Mutating a minibinder against an Oscillospiraceae transcriptional repressor

Target, a transcriptional repressor from Oscillospiraceae (possibly one domain of it): MQPTGITKNSKQRSAILLLLQNTKRHPTADWIYAEVRKELPNISLGTVYRNLAYLTEQGLIQRLDVGEGMDRFDGNVAPHYHLFCEHCKRLLDLDLPYNAELNKKAGTAYSGRILWHSLVFHGICHICSKSEKEKE

Starting minibinder, 69 residues: GETEEERFARDAKAFFLELIEIYEGLSPEKREKVKALRDEAILLVRNPGPLPAARRRLREYLEAARALQ

Modelled complex:
Amino acid sequence: MQPTGITKNSKQRSAILLLLQNTKRHPTADWIYAEVRKELPNISLGTVYRNLAYLTEQGLIQRLDVGEGMDRFDGNVAPHYHLFCEHCKRLLDLDLPYNAELNKKAGTAYSGRILWHSLVFHGICHICSKSEKEKE
Amino acid sequence: GETEEERFARDAKAFFLELIEIYEGLSPEKREKVKALRDEAILLVRNPGPLPAARRRLREYLEAARALQ
């Protein structure tokens, strides 16, 4: 006999976590829902949101707010930086080392404790930049 | 070879997964202590400093959580 709800939630949660661990695309909840439904066709969008909130709370994923009205999700919780493309609206990893010194500099400008920071750069990704150049 | 960053990320993932298992097996009172350890580990992951020391701290948090079982 399977425990009701616990086993089902474990399968759904594991599918969402595995999906996020195997992608670099930083998807919205809607994209995650569409992908997970391929394997778990009876999952609801509400269940996807609840599992994303749970995984975020537990430290296994992070939620990224880029100010565009929908959260993005990242299976890489280590500190790193992102580029938001103003043209295609993709959120991309930047190969720029995390600058812990910025926390220390902020500490000289504020009398409390600076714990961490995050950054999202806004610009045009290489694909969109190449497309603009080719139209010229 | 695996970089120090990759090793730390792997350790952090394993830590949080095990913490969920510990949490689900504990009384409500002990669950609050595990939540505090989780929250400290989340902050550590966000600004770890030197990675060998960060990995040692994760192990200490895990040992503290295991002791609650």

In the starting complex, the binder's first helix lay against target Q21 and the stretch from Q58 to L60, where a target helix runs into a loop. Its second helix and the loop after it reached from target E57 across V77 and P79 to Y98, L115 and W116. All structures and binding outcomes here were computed, and none was measured. Each candidate was built on, and compared with, the best design up to that point, called the reference.

1. The first candidate carried L17->Q, in helix 1 of the binder, where the leucine rested against target L60. The mutation was expected to leave affinity about where it was, and the starting design remained the reference. Glutamine still lay against L60, while binder I20 picked up a contact with target R13 and binder E24 one with target Y54. Apparently this position did not need a strictly hydrophobic side chain.

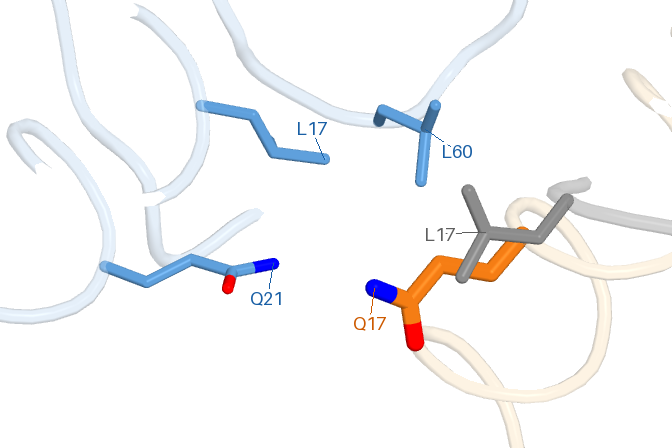
Binder L17->Q, with the old side chain in gray, the new one in orange and target L17, Q21 and L60 in blue. Throughout, dashed lines are the polar contacts of just the one model drawn; only those that persist from model to model count as bonds in the text.

2. L17->I/L43->F changed two binder leucines, the first touching target L60 and the second, in helix 2, touching target L115. With both made, predicted binding was far poorer. The binder could not be placed reliably, so there were no new contacts to read. A beta-branched residue may have suited helix 1 less well, or the aromatic ring may have been too large beside L115, but the two effects could not be separated.

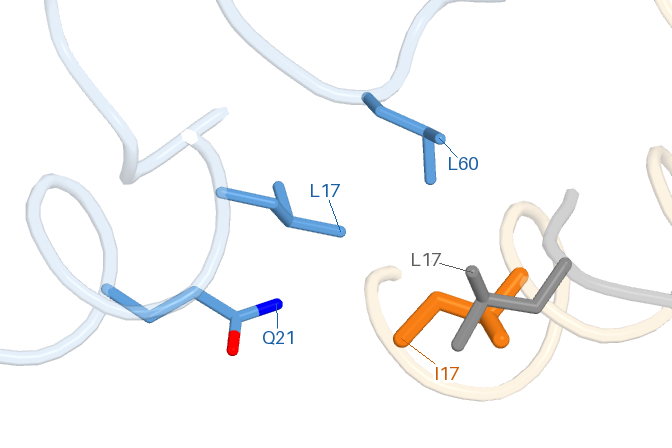
Binder L17->I beside target L17, Q21 and L60.

3. F16->N replaced a helix 1 phenylalanine that lay over target G59 and L60. The computed effect on binding, judged against the reference, was a large reduction. Asparagine kept contact with L60 and made a hydrogen bond to the backbone of G59. Glycine leaves its backbone exposed for a flat ring to cover, and the new polar bond probably could not repay the loss of that buried surface.

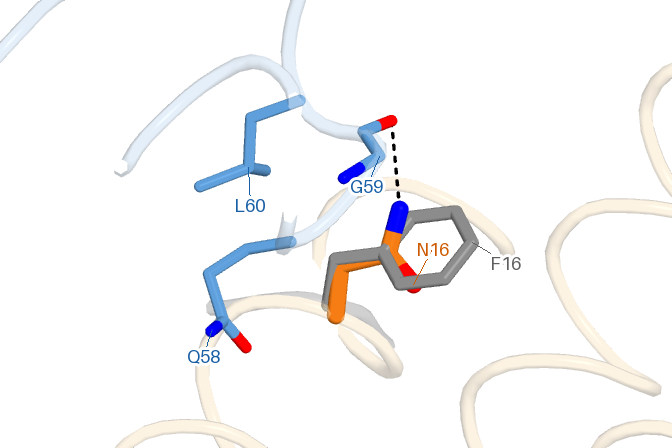
Binder F16->N with target Q58, G59 and L60.

4. L17->F/R38->Q altered a binder contact with target L60, together with a helix 2 arginine that leaned on target E57 and Q58, formed a salt bridge with E57 and hydrogen-bonded to its backbone. Once both were in the sequence, predicted affinity was much lower. No dependable pose emerged. Glutamine is shorter than arginine and cannot form a salt bridge, a plausible cause, although the added bulk at position 17 may have contributed.

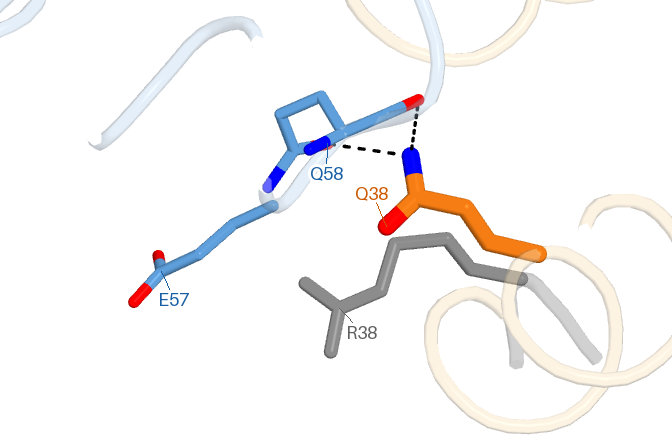
Binder R38->Q near target E57 and Q58.

5. F16->W was tried at the binder ring covering target G59 and L60, and binding dropped steeply, per the model. The complex had no trustworthy arrangement to inspect. Since tryptophan is also aromatic, the likely lesson, taken with the asparagine result, was that this spot needed a nonpolar group of a particular size and shape.

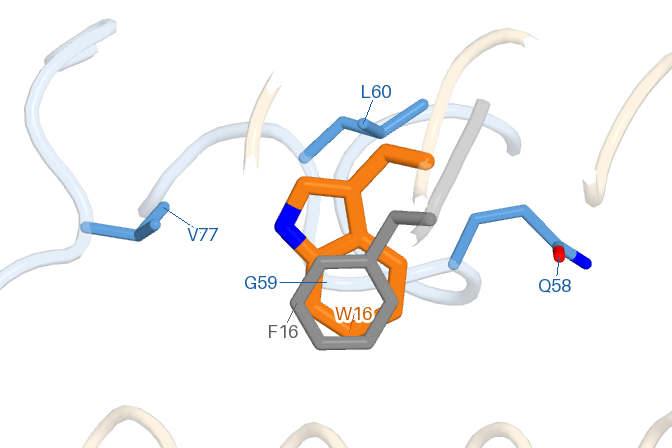
Binder F16->W with target Q58, G59, L60 and V77.

6. L43->Q put a polar side chain where the binder's leucine met target L115. In the model, this appeared to leave the binder worse at binding. Glutamine stayed against L115 and added a hydrogen bond to its backbone. An amide has to shed water to sit beside a leucine, and that cost may have exceeded the value of the bond.

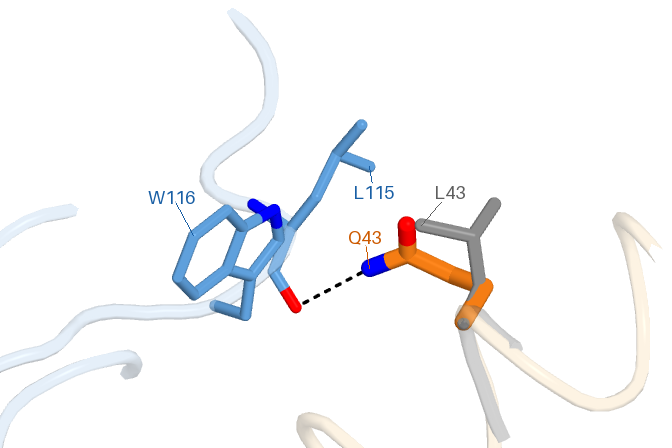
Binder L43->Q next to target L115 and W116.

7. K13->E/R38->F reversed the charge of a helix 1 lysine touching target Q21 and replaced the arginine paired with target E57. The pair was expected to lower affinity greatly, and the binder's position became uncertain. Removing two positive charges and adding a negative one plausibly hurt the approach to E57, and phenylalanine could make none of the arginine's polar bonds. Neither mutation was tested alone.

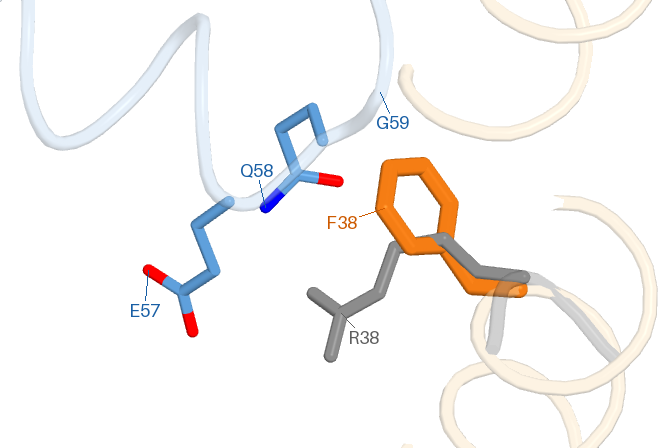
Binder R38->F, laid onto the reference pose, with target E57, Q58 and G59.

8. L17->A trimmed the binder leucine beside target L60 to a methyl group. With this change, binding was predicted to be comparable, and the reference was kept. Alanine only grazed L60, and binder E24 gained a contact with target Y54. Together with the glutamine result, this suggested that the leucine's contact contributed little.

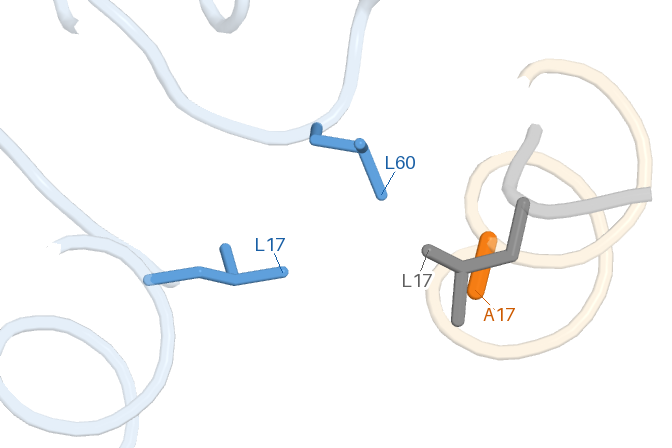
Binder L17->A beside target L17 and L60.

9. L43->A made the same truncation in helix 2, at the leucine resting on target L115. The modelled effect on binding was a reduction. Alanine had no consistent contact with the target. Since glutamine had reached L115 and also fallen short, the position seemed to need both reach and hydrophobic character.

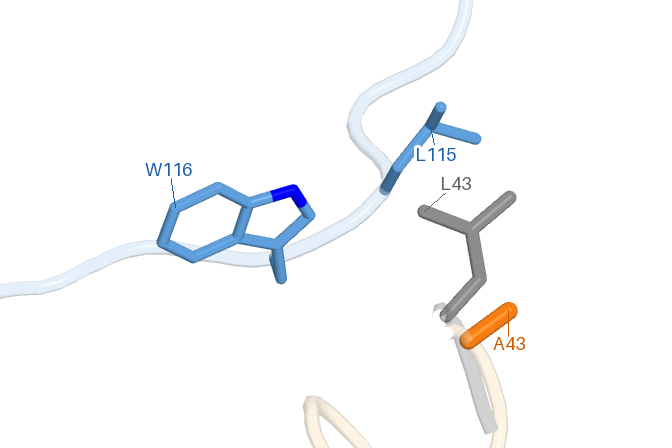
Binder L43->A with target L115 and W116.

10. V45->L lengthened a helix 2 side chain that sat against target V77. Once it was in the sequence, computed affinity was far lower. Leucine still touched V77, so the contacts did not explain the loss. One possibility was that the space fitted valine closely and a longer side chain disturbed the seating of the helix.

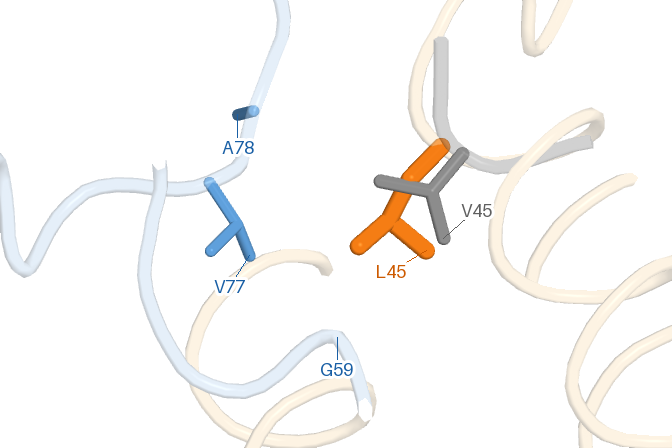
Binder V45->L among target G59, V77 and A78.

11. R38->P was tried alone, at the binder arginine that bonded to target E57 and lay along Q58. Binding fell sharply, per the model, and no credible pose was found. Proline cannot make the arginine's bonds and also tends to break helices, so the loss could have reflected damage to helix 2 as much as the missing salt bridge.

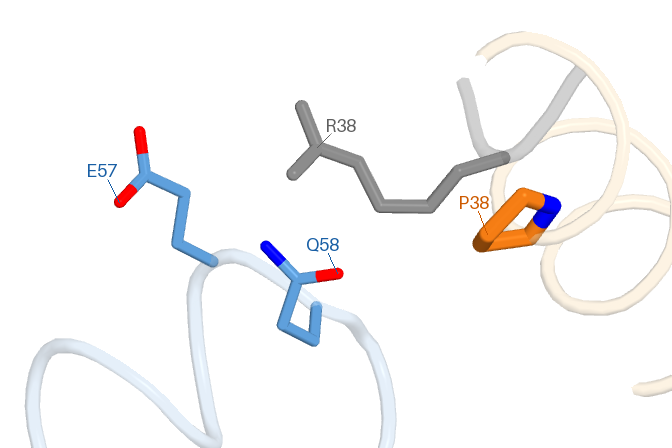
Binder R38->P near target E57 and Q58.

12. Y23->S replaced a helix 1 tyrosine that had no lasting contact with the target. In the model, the mutation appeared to leave the binder better at binding, and this candidate became the reference. Serine made no lasting contact either, so the interface offered no explanation. An indirect effect on how the binder's helices settled together was conceivable.

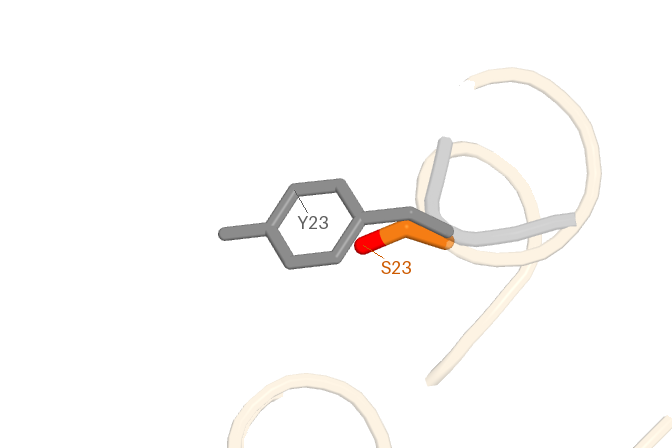
Binder Y23->S, with no target residue close enough to be drawn.

13. F8->W, added on top of S23, enlarged a ring early in helix 1 that had not consistently reached the target. It was expected to raise affinity and was carried forward. Tryptophan brushed target A78 and P79, and binder F16 gained a contact with target Q58. The larger ring probably extended the edge of the interface, perhaps adjusting how helix 1 lay.

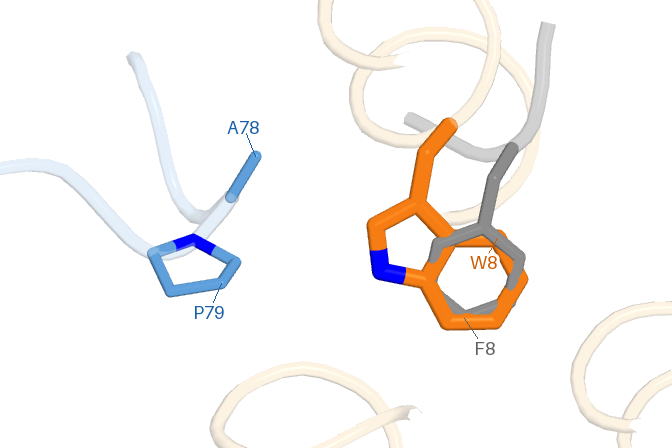
Binder F8->W beside target A78 and P79.

14. K13->N/L43->I changed the binder lysine against target Q21 and the leucine against target L115. With both made, binding was predicted to be better, and they joined S23 and W8 in the reference. Asparagine hydrogen-bonded to Q21 and also touched target L60, while isoleucine preserved the hydrophobic contact with L115. The new bond was an attractive explanation, but neither mutation was isolated, so the gain belonged to the pair.

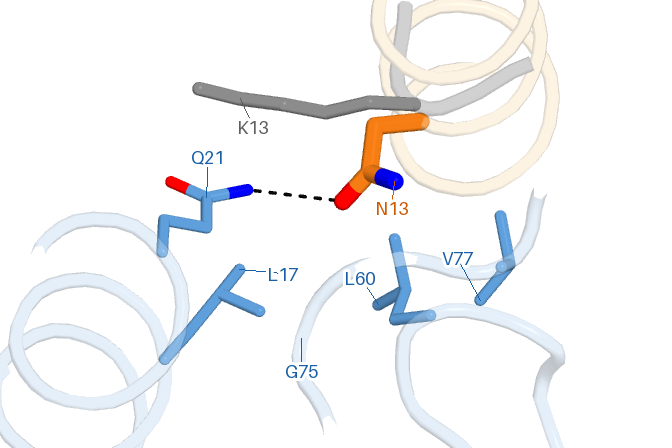
Binder K13->N with target L17, Q21, L60, G75 and V77.

15. I20->R introduced a positive charge at a helix 1 position that rested on target Q58. Against the updated reference, the predicted effect was a large reduction in binding. Arginine contacted target Y54 and Q58 but came close to target R13. Binder R38 lost its salt bridge and packing with E57, and binder F16 lost its contact with Q58. Repulsion from R13, or simply the longer side chain, may have unsettled this whole patch.

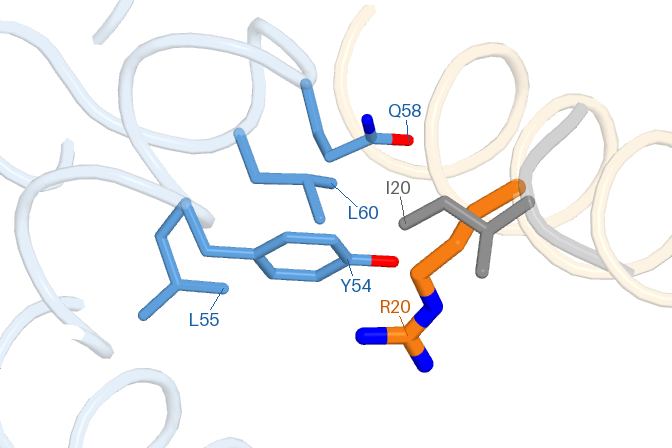
Binder I20->R among target Y54, L55, Q58 and L60.

16. F16->N was made in the current reference, where the binder's ring spanned target Q58, G59 and L60. Once it was in, modelled affinity was much lower. Asparagine merely skimmed G59 and L60. Binder N13 traded its hydrogen bond to target Q21 for one to the L60 backbone, and binder R38 lost its backbone bond and packing with target E57. Binder E5 now touched target A78, and binder E6 formed a salt bridge with target K24, evidently without compensating. The ring seemed to help hold its neighbors in register.

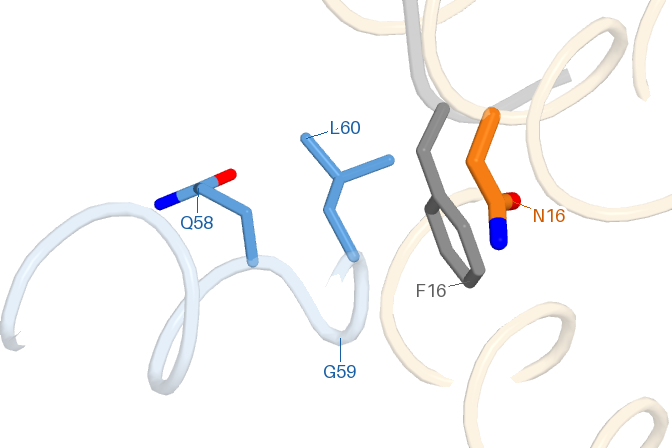
Binder F16->N beside target Q58, G59 and L60.

17. A9->E/R38->K was tried at a helix 1 alanine lightly touching target N76, V77 and A78 and at the arginine bonded to target E57. Binding dropped heavily, per the model, leaving no reliable pose. Lysine kept the charge but lacked arginine's broad hydrogen-bonding group, while glutamate may have crowded the target loop. Either or both could have been responsible.

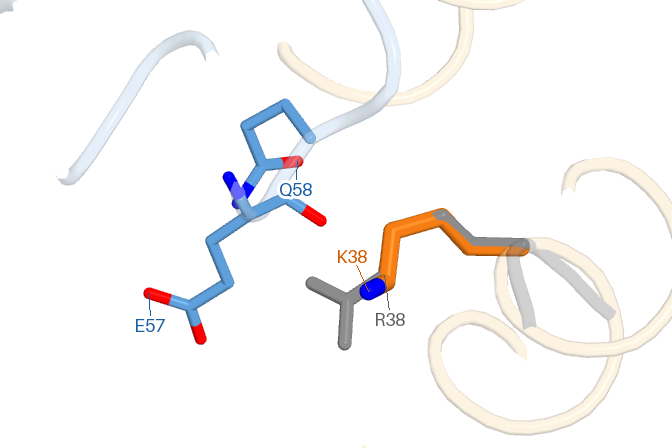
Binder R38->K, laid onto the reference pose, with target E57 and Q58.

The best design overall was candidate 14, carrying F8->W/K13->N/Y23->S/L43->I. It was predicted to bind far better than the starting design, with a confidently modelled interface.

Final sequence: GETEEERWARDANAFFLELIEISEGLSPEKREKVKALRDEAIILVRNPGPLPAARRRLREYLEAARALQ

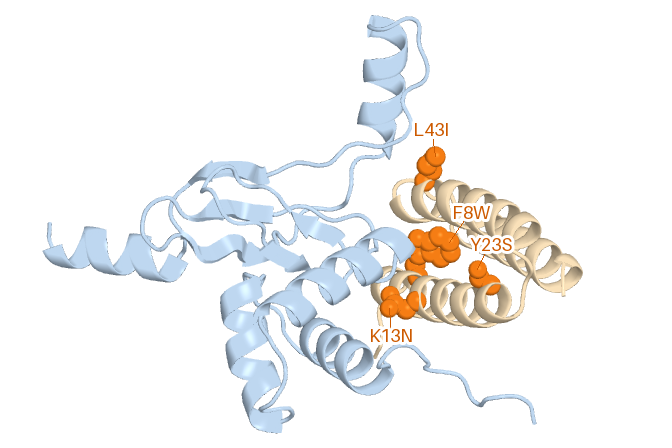
The whole final complex, with the target in pale blue, the binder in pale orange and side chains that differ from the start as orange spheres.

The predictions favored a binder built around target E57 to L60. That meant phenylalanine at binder position 16, where both asparagine and tryptophan cost a great deal, and isoleucine at 20 against target Q58. Arginine at binder 38 looked worth keeping for its bonds to E57, although every replacement was either proline or accompanied by another mutation. Binder position 17 was more forgiving, accepting glutamine or alanine.

Across the rest of the site, the predictions favored valine at binder 45 against target V77 and a medium aliphatic side chain at 43 against target L115. They also favored tryptophan at 8 beside target A78, serine at the noncontacting position 23, and asparagine at 13 bonding to target Q21, tested only alongside I43. Binder I42, R46, N47 and P48 completed the interface, at target G59, P79, Y98, N103, L115 and W116, but were never varied.

The changes to avoid, by these predictions, were arginine at binder 20 near target R13, extra length at 45, and a small or polar residue at 43. At both 16 and 43, giving up a hydrophobic side chain lowered predicted binding even when its replacement made a new hydrogen bond.